# Side-chain swaps in a nanobody against Actinocrinis UPF0102 protein KGA66_07225

The target was the UPF0102 protein KGA66_07225 from Actinocrinis.

Target sequence: MRTDVVSEGRPRAGGTGGGRRGAGGRGTGLWGHWLGRYGEEAAAQYLLGAGYQLLDRNWVCRDPDLRGELDLIARYRRTVVACEVKTRSGDLLAHPVQAVTREKAARLRLLAARWLREHQRGGPPPLQRATVLRIDVIAIRTAARPPYQLRSLDHLVGVA

Starting nanobody, numbered sequentially along the chain: QVQLQESGGGLVQPGSSLRLSCAASGFDFDMYYMHWVRQAPGKGPEWVSSITALLKVTNYATSVKGRFSISRDNPSKTLYLQMNSLRPEDSAVYYCAAKSFFSGDYNSLDFDYRGQGTQVTVSS

Here is the predicted structure of the unmutated complex.
Amino acid sequence: MRTDVVSEGRPRAGGTGGGRRGAGGRGTGLWGHWLGRYGEEAAAQYLLGAGYQLLDRNWVCRDPDLRGELDLIARYRRTVVACEVKTRSGDLLAHPVQAVTREKAARLRLLAARWLREHQRGGPPPLQRATVLRIDVIAIRTAARPPYQLRSLDHLVGVA
Amino acid sequence: QVQLQESGGGLVQPGSSLRLSCAASGFDFDMYYMHWVRQAPGKGPEWVSSITALLKVTNYATSVKGRFSISRDNPSKTLYLQMNSLRPEDSAVYYCAAKSFFSGDYNSLDFDYRGQGTQVTVSS
């Protein structure tokens, strides 16, 4: 469970540069962190509207041999889905969404399997009956500048 | 100074419709889940409906599902509740409430802001 407190609300315009790069992308410490949280929230709202049950967010695996983090974990019917959320501001010279690498996808599956082992038996009956594990990517594109309004969301189902 | 001002309540007969409005000011409305909560005399608060900030995903208490409709207009910073097929048990003070969208728990009664309420009375 995340315990960090992040400033609520939209940061004021005029954040300084740094951190993020790309065409139209301008990241600052505050805006970069805010942008990531904004994208994860947009993805969470998308999944809710698409009929998923949200099960967990920003889960951190504490196994020293399998350290890592899952952005969103959700259930659709008998499928548990770990959704990797990628958020980018502005238009890119190339397509803004690239599926995760095979290595990253394999790691995400290991993390999701660990999550499931820790939570399935104690969870609600639909989770206990889940039989499929799936890795998805949700790509969020925002405006190039603060306040980074949402422009698009692409849901890549079953990238692993 | 945050303000949430409800309006549109009144005394109506069973089966009637009412549309409640909530005008918001003093905070970044577009970043808040918005909620309707009601409280009848002698009872605790009851969550009625919620709508998310970015994608406007709606949810309803089972007691009102199919009869009530929540909506929001972000440019005018206004929240609405269309109440159809009203019943005597819907009689209550209706409050609009706001919670930062970073919480992720849009069904909670733990709100950042709540208005003063508008009375709805359904009586024959």

All structures and effects reported here were predicted by a structural model and, although plausible, have not been verified by measurement.

## L54I

With L54I in place, the target was predicted to be engaged better than by the starting design. In the binder's CDR2, Leu54 had rested against the target's helical residues Tyr38, Ala42 and Gln45, with a backbone hydrogen bond to Gln45. Ile54 kept all of these and also reached target Glu41 and Leu150. Isoleucine is as large as leucine but branches nearer the backbone, a shape that probably fitted this surface more closely. The mutant became the current lead.

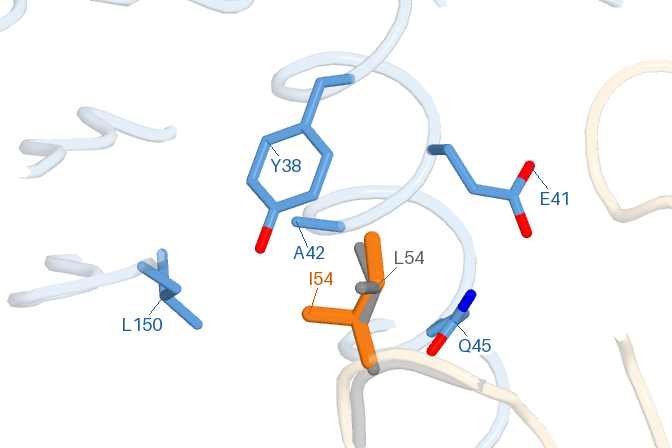
L54I, with the old side chain in gray, the new one in orange, and target Tyr38, Glu41, Ala42, Gln45 and Leu150 in blue. Throughout, dashed lines are the polar contacts of just the one model drawn; the text counts only contacts that most of the models share.

## M31R

According to the prediction, the M31R mutant bound the target far worse than the current lead. Met31 in CDR1 had lain against target Arg10 and Trp34, whereas the mutant could not be placed reliably on the target. A positive charge beside Arg10 may have been repelled, but no dependable structure was available to support this.

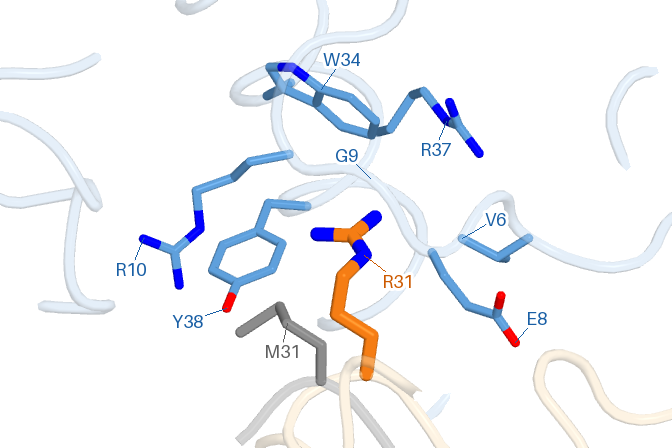
M31R near target Glu8, Arg10, Trp34, Arg37 and Tyr38.

## F101Y

The computed verdict on F101Y was essentially unchanged binding. Phe101 in CDR3 had contacted target Tyr38 and Glu41. Tyr101 retained only Glu41, while binder Tyr106 gained contact with target Leu48. The loss and the gain may have offset each other, and the swap was not kept.

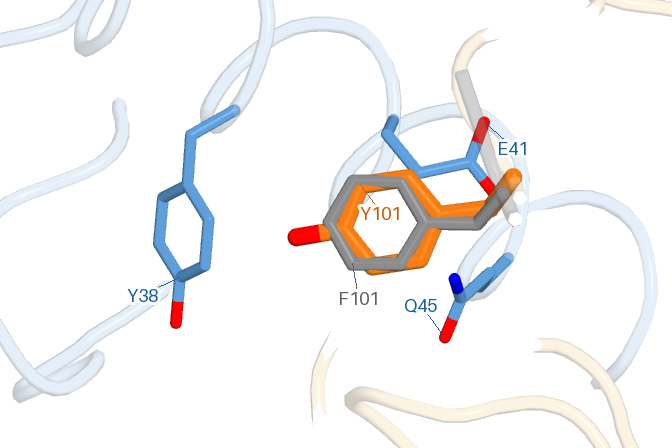
F101Y beside target Tyr38, Glu41 and Gln45.

## L55V/Y106H

With L55V/Y106H in place, the target was engaged in the model about as well as by the current lead. Like Leu55, binder Val55 touched target Gln45 and Tyr46 and made a backbone hydrogen bond to Gln45, suggesting that a smaller hydrophobic residue sufficed. Binder Tyr106 had only grazed target Glu41 and Arg57, and His106 made no lasting contact. As the binder shifted, its Asp28 settled against target Arg10 and its Thr52 lost a hydrogen bond to Gln45. Neither swap was retained.

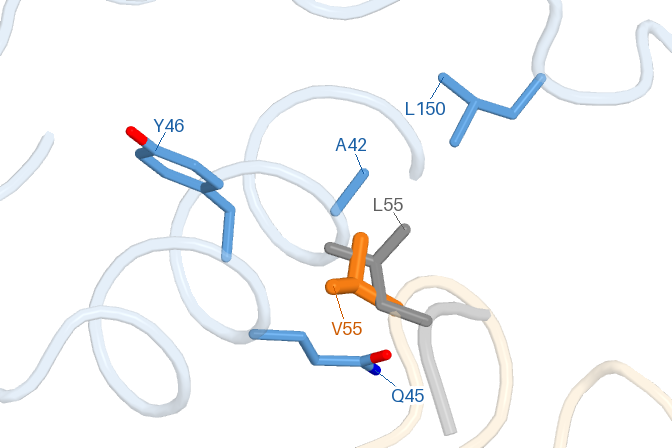
L55V beside target Ala42, Gln45, Tyr46 and Leu150.

## Y33W/F102E

The Y33W/F102E mutant was predicted to bind worse than the current lead. In an altered pose, binder Trp33 preserved the hydrogen bond from Tyr33 to target Glu41, but leaned on Leu48 instead of Glu41 and Gln45. Binder Phe102 had covered target Trp34 and Arg37, whereas Glu102 merely brushed Arg57. Trading an aromatic face for a carboxylate plausibly cost packing, although the effects of the two swaps could not be separated.

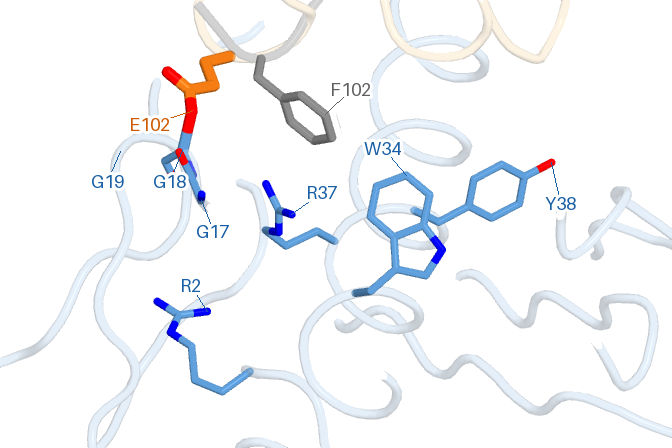
F102E with target residues including Trp34, Arg37 and Tyr38.

## D28S/Y33F

For D28S/Y33F, the modelled verdict was reduced binding. The salt bridge between binder Asp28 and target Arg10 gave way to a hydrogen bond from Ser28 to target Glu8. Binder Phe33, lacking the tyrosine hydroxyl, lost the hydrogen bond to target Glu41 and only skimmed Glu41 and Gln45. Either change could have contributed.

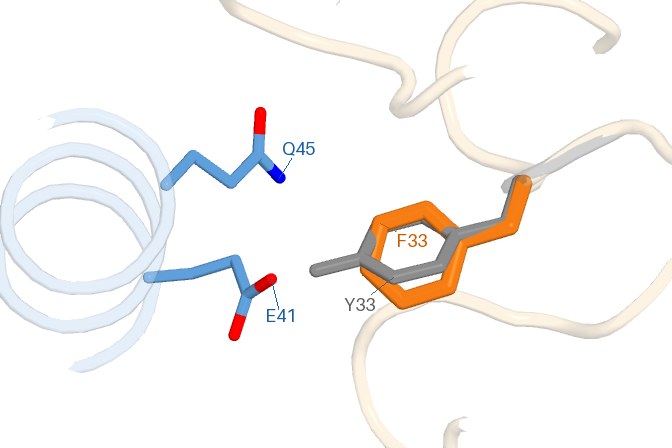
Y33F beside target Glu41 and Gln45.

## F102Y

With F102Y in place, predicted engagement of the target was worse than for the current lead. Binder Tyr102 stayed against target Arg37 but lost the contact that Phe102 had made with Trp34. The added hydroxyl may have been awkward to accommodate where a nonpolar ring had sat.

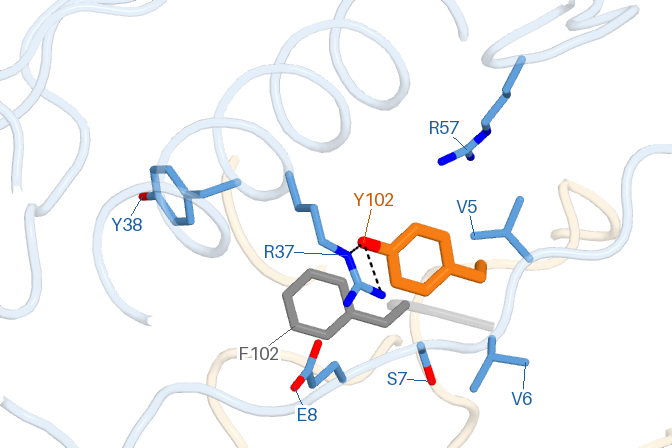
F102Y with target residues including Glu8, Arg37, Tyr38 and Arg57.

## Y33N/D105Y

According to the prediction, the Y33N/D105Y mutant bound better than the current lead. Binder Asn33 gave up the tyrosine's hydrogen bond to target Glu41 and scarcely reached Glu41 or Gln45, so that bond appeared dispensable. In CDR3, neither Asp105 nor Tyr105 held a stable target contact. The binder moved, and its Tyr106 came to rest on target Leu48. This repositioning may have supplied the gain, but neither swap could be credited alone. Both were carried forward in the current lead.

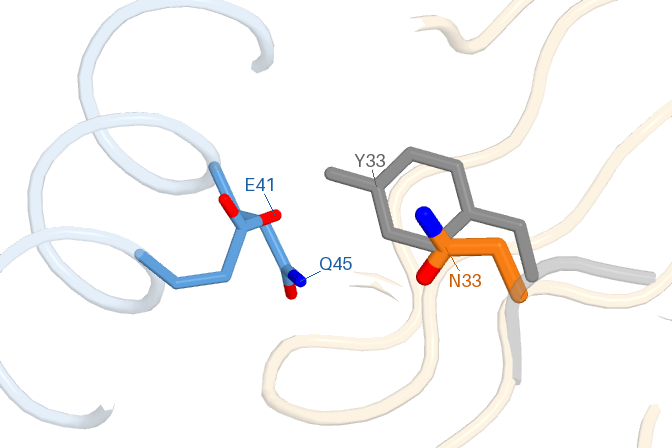
Y33N beside target Glu41 and Gln45.

## K99S

The predicted verdict on K99S was binding about equal to that of the current lead. Neither Lys99 nor Ser99 in CDR3 touched the target consistently, which fitted the neutral result. In the shifted pose, binder Met31 gained target Tyr38 and binder Phe102 lost target Trp34. Lys99 was retained.

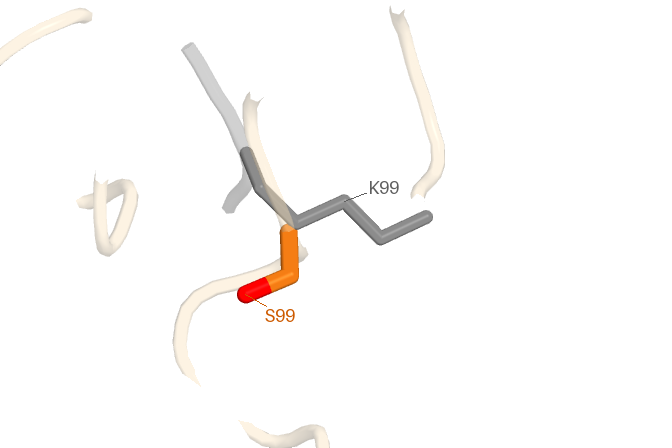
K99S, with no target residue near enough to be drawn.

## L55N

With L55N in place, the target was expected to be engaged far worse than by the current lead. Binder Leu55 had nestled against target Gln45 and Tyr46, and the mutant yielded no trustworthy arrangement of the complex. Asparagine is close to leucine in size, and the smaller valine had been tolerated in a double mutant. Polarity was therefore the likelier problem, since burying an amide is costly without hydrogen-bonding partners.

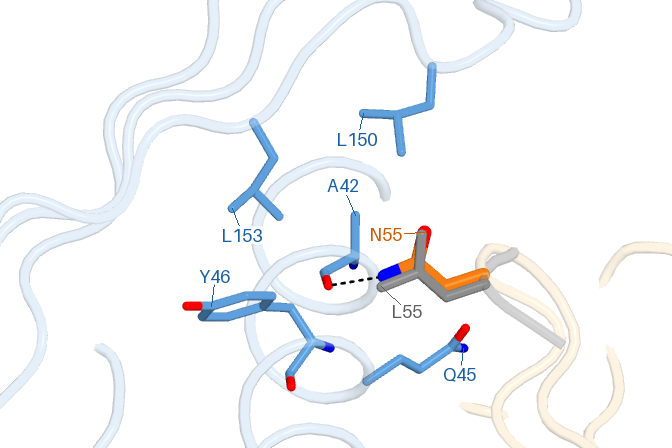
L55N near target Ala42, Gln45, Tyr46, Leu150 and Leu153.

## M31S

The M31S mutant was computed to bind worse than the current lead. Binder Met31 had spanned target Gly9, Arg10 and Trp34, but Ser31 held no persistent contact, probably because it was too short. The pose changed, separating binder Ile54 from target Leu150 and binder Tyr106 from target Leu48. A new backbone hydrogen bond between binder Phe102 and target Arg37 evidently did not compensate.

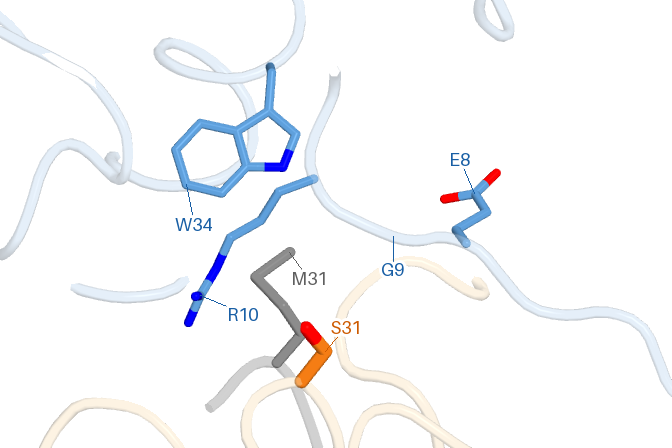
M31S near target Glu8, Gly9, Arg10 and Trp34.

## D28W/D30Y

The model's verdict on D28W/D30Y was greatly reduced binding relative to the current lead. Binder Trp28 offered no stable contact in place of the salt bridge to target Arg10. Binder Asp30 had lightly touched target Arg10 and Gln149, and Tyr30 made similarly faint contact with Pro147. The binder shifted, and its Phe102 left target Trp34. Replacing two negative charges near an arginine with bulky rings probably removed a useful attraction, though each swap's share was unknown.

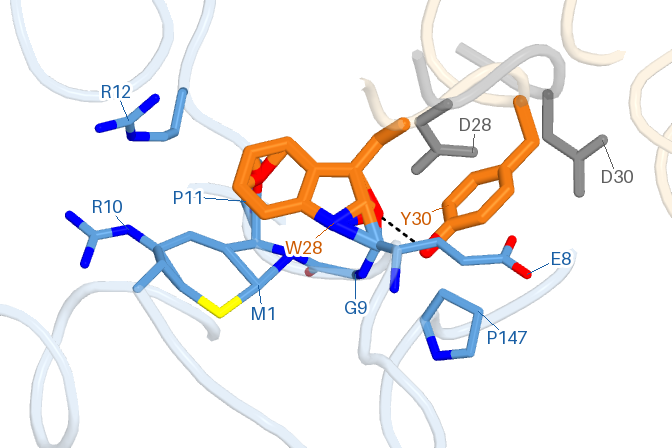
D28W/D30Y with target residues including Glu8, Arg10, Arg12 and Pro147.

## F101N

With F101N in place, modelled engagement was worse than for the current lead. Binder Asn101 abandoned target Tyr38 and Glu41 and hydrogen-bonded to Asp4 and Arg37. In the new pose, binder Phe102 moved from target Trp34 and Arg37 to Leu48, and binder Ile54 lost target Leu150. Binder Met31 gained target Tyr38, and binder Asn33 bonded to target Gln45. The added hydrogen bonds apparently could not replace nonpolar packing along the helix.

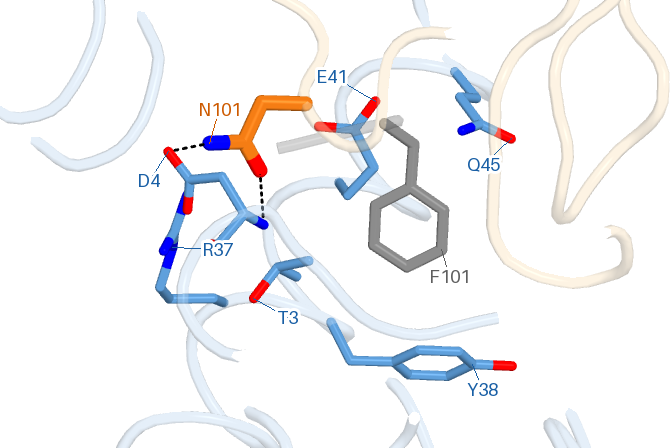
F101N with target residues including Asp4, Arg37, Tyr38 and Glu41.

## N33L/A53G

According to the prediction, the N33L/A53G mutant bound worse than the current lead. Binder Leu33 lost even the marginal contacts of Asn33, while binder Gly53, like Ala53, only grazed target Gln45. The larger changes came elsewhere as the pose moved: binder Ile54, Phe101 and Phe102 lost target Leu150, Tyr38 and Trp34, respectively, although binder Met31 gained Tyr38. One or both swaps may thus have acted indirectly, by changing how the loops sat.

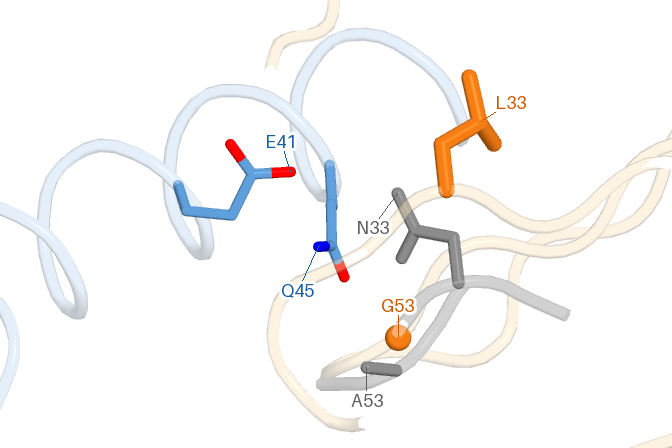
N33L/A53G near target Glu41 and Gln45.

## D30W/N33H

The computed verdict on D30W/N33H was weaker binding than that of the current lead. Both binder positions had made only slight contacts. In a changed pose, Trp30 lay against target Trp34, Tyr38 and Pro147, and His33 hydrogen-bonded to target Glu41. These added contacts did not explain the decline.

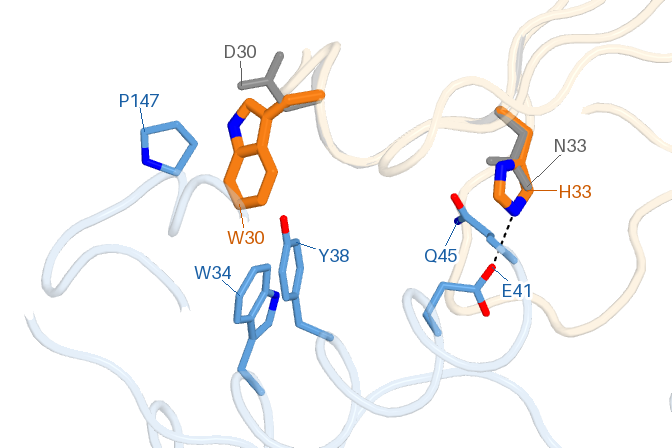
D30W/N33H, with the old binder laid onto the new pose, near target Trp34, Tyr38, Glu41, Gln45 and Pro147.

## D28I

With D28I in place, the target was predicted to be engaged worse than by the current lead. The salt bridge to target Arg10 disappeared, binder Ile28 found no steady partner, and the pose shifted. This single swap supported a preference for aspartate that the two double mutants at this position had only suggested, most likely owing to its charge.

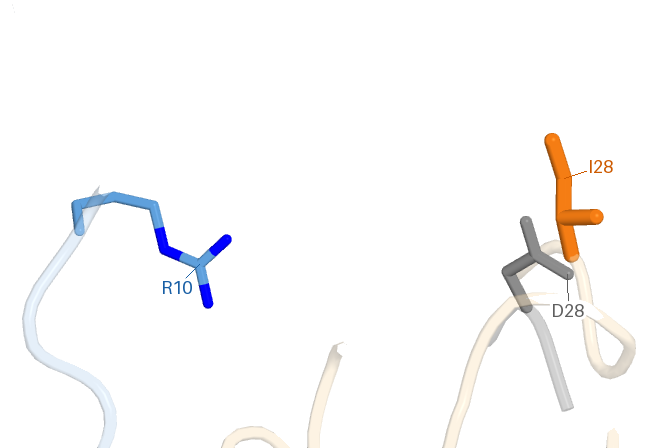
D28I beside target Arg10.

## M31W

In the prediction, the M31W mutant bound worse than the current lead. Binder Trp31 kept contact with target Arg10 and Trp34 but lost Gly9, and the binder was displaced. Together with the arginine and serine results, this suggested that the site suited a flexible, nonpolar side chain of moderate size.

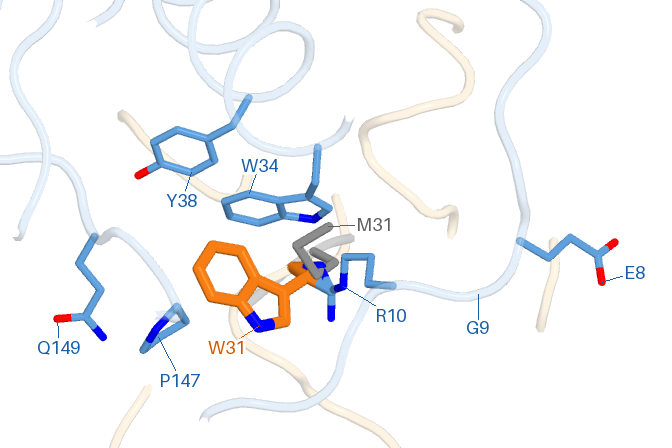
M31W with target residues including Gly9, Arg10, Trp34 and Tyr38.

## F101M

The predicted verdict on F101M was improved binding over the current lead. Binder Met101 preserved the packing of Phe101 against target Tyr38 and Glu41, so an aromatic ring was not required. The pose adjusted, and binder Tyr106 gained a hydrogen bond to target Arg57. The flexible methionine may have maintained nonpolar contact while letting CDR3 settle more favorably. The swap was kept.

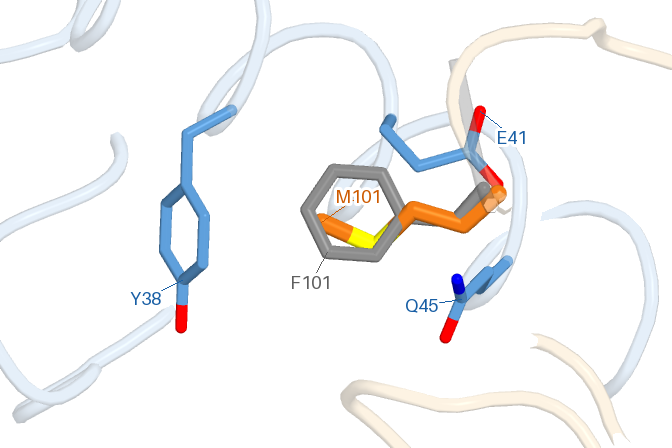
F101M beside target Tyr38, Glu41 and Gln45.

## Y33N/L54I/F101M/D105Y

The best design overall combined Y33N/L54I/F101M/D105Y. It was predicted to bind far better than the starting nanobody, and its interface was modelled with confidence.

Final sequence: QVQLQESGGGLVQPGSSLRLSCAASGFDFDMYNMHWVRQAPGKGPEWVSSITAILKVTNYATSVKGRFSISRDNPSKTLYLQMNSLRPEDSAVYYCAAKSMFSGYYNSLDFDYRGQGTQVTVSS

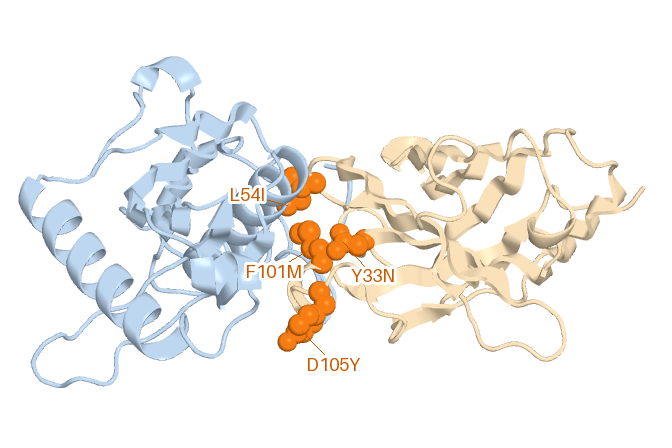
The final complex, with the target in pale blue, the binder in pale orange, and side chains that differ from the start as orange spheres.

The predictions favored a binder that laid nonpolar side chains along the target's helical surface from Trp34 to Gly49. In CDR2, Ile54 was preferred to leucine, and position 55 suited a hydrophobic residue against target Tyr46. Both positions made backbone hydrogen bonds to target Gln45, which also bonded to binder Thr52, while binder Val57 covered target Leu48 and Gly49. In CDR3, the preferred residues were Met101 against target Tyr38 and Glu41, and Phe102 against target Arg37 and Tyr38. Binder Tyr106 finished with hydrogen bonds to target Glu41 and Arg57, although its replacement had been tolerated in an earlier double mutant.

In CDR1, the predictions favored Met31 against target Trp34. They also favored keeping Asp28, even though its salt bridge to target Arg10 was not among the final contacts. Binder Asn33 and Tyr105 were supported only as a pair. The changes to avoid were removing the binder's charge at 28, placing a charged, small or bulky residue at 31, introducing a polar amide at 55 or 101, and adding a hydroxyl at 102.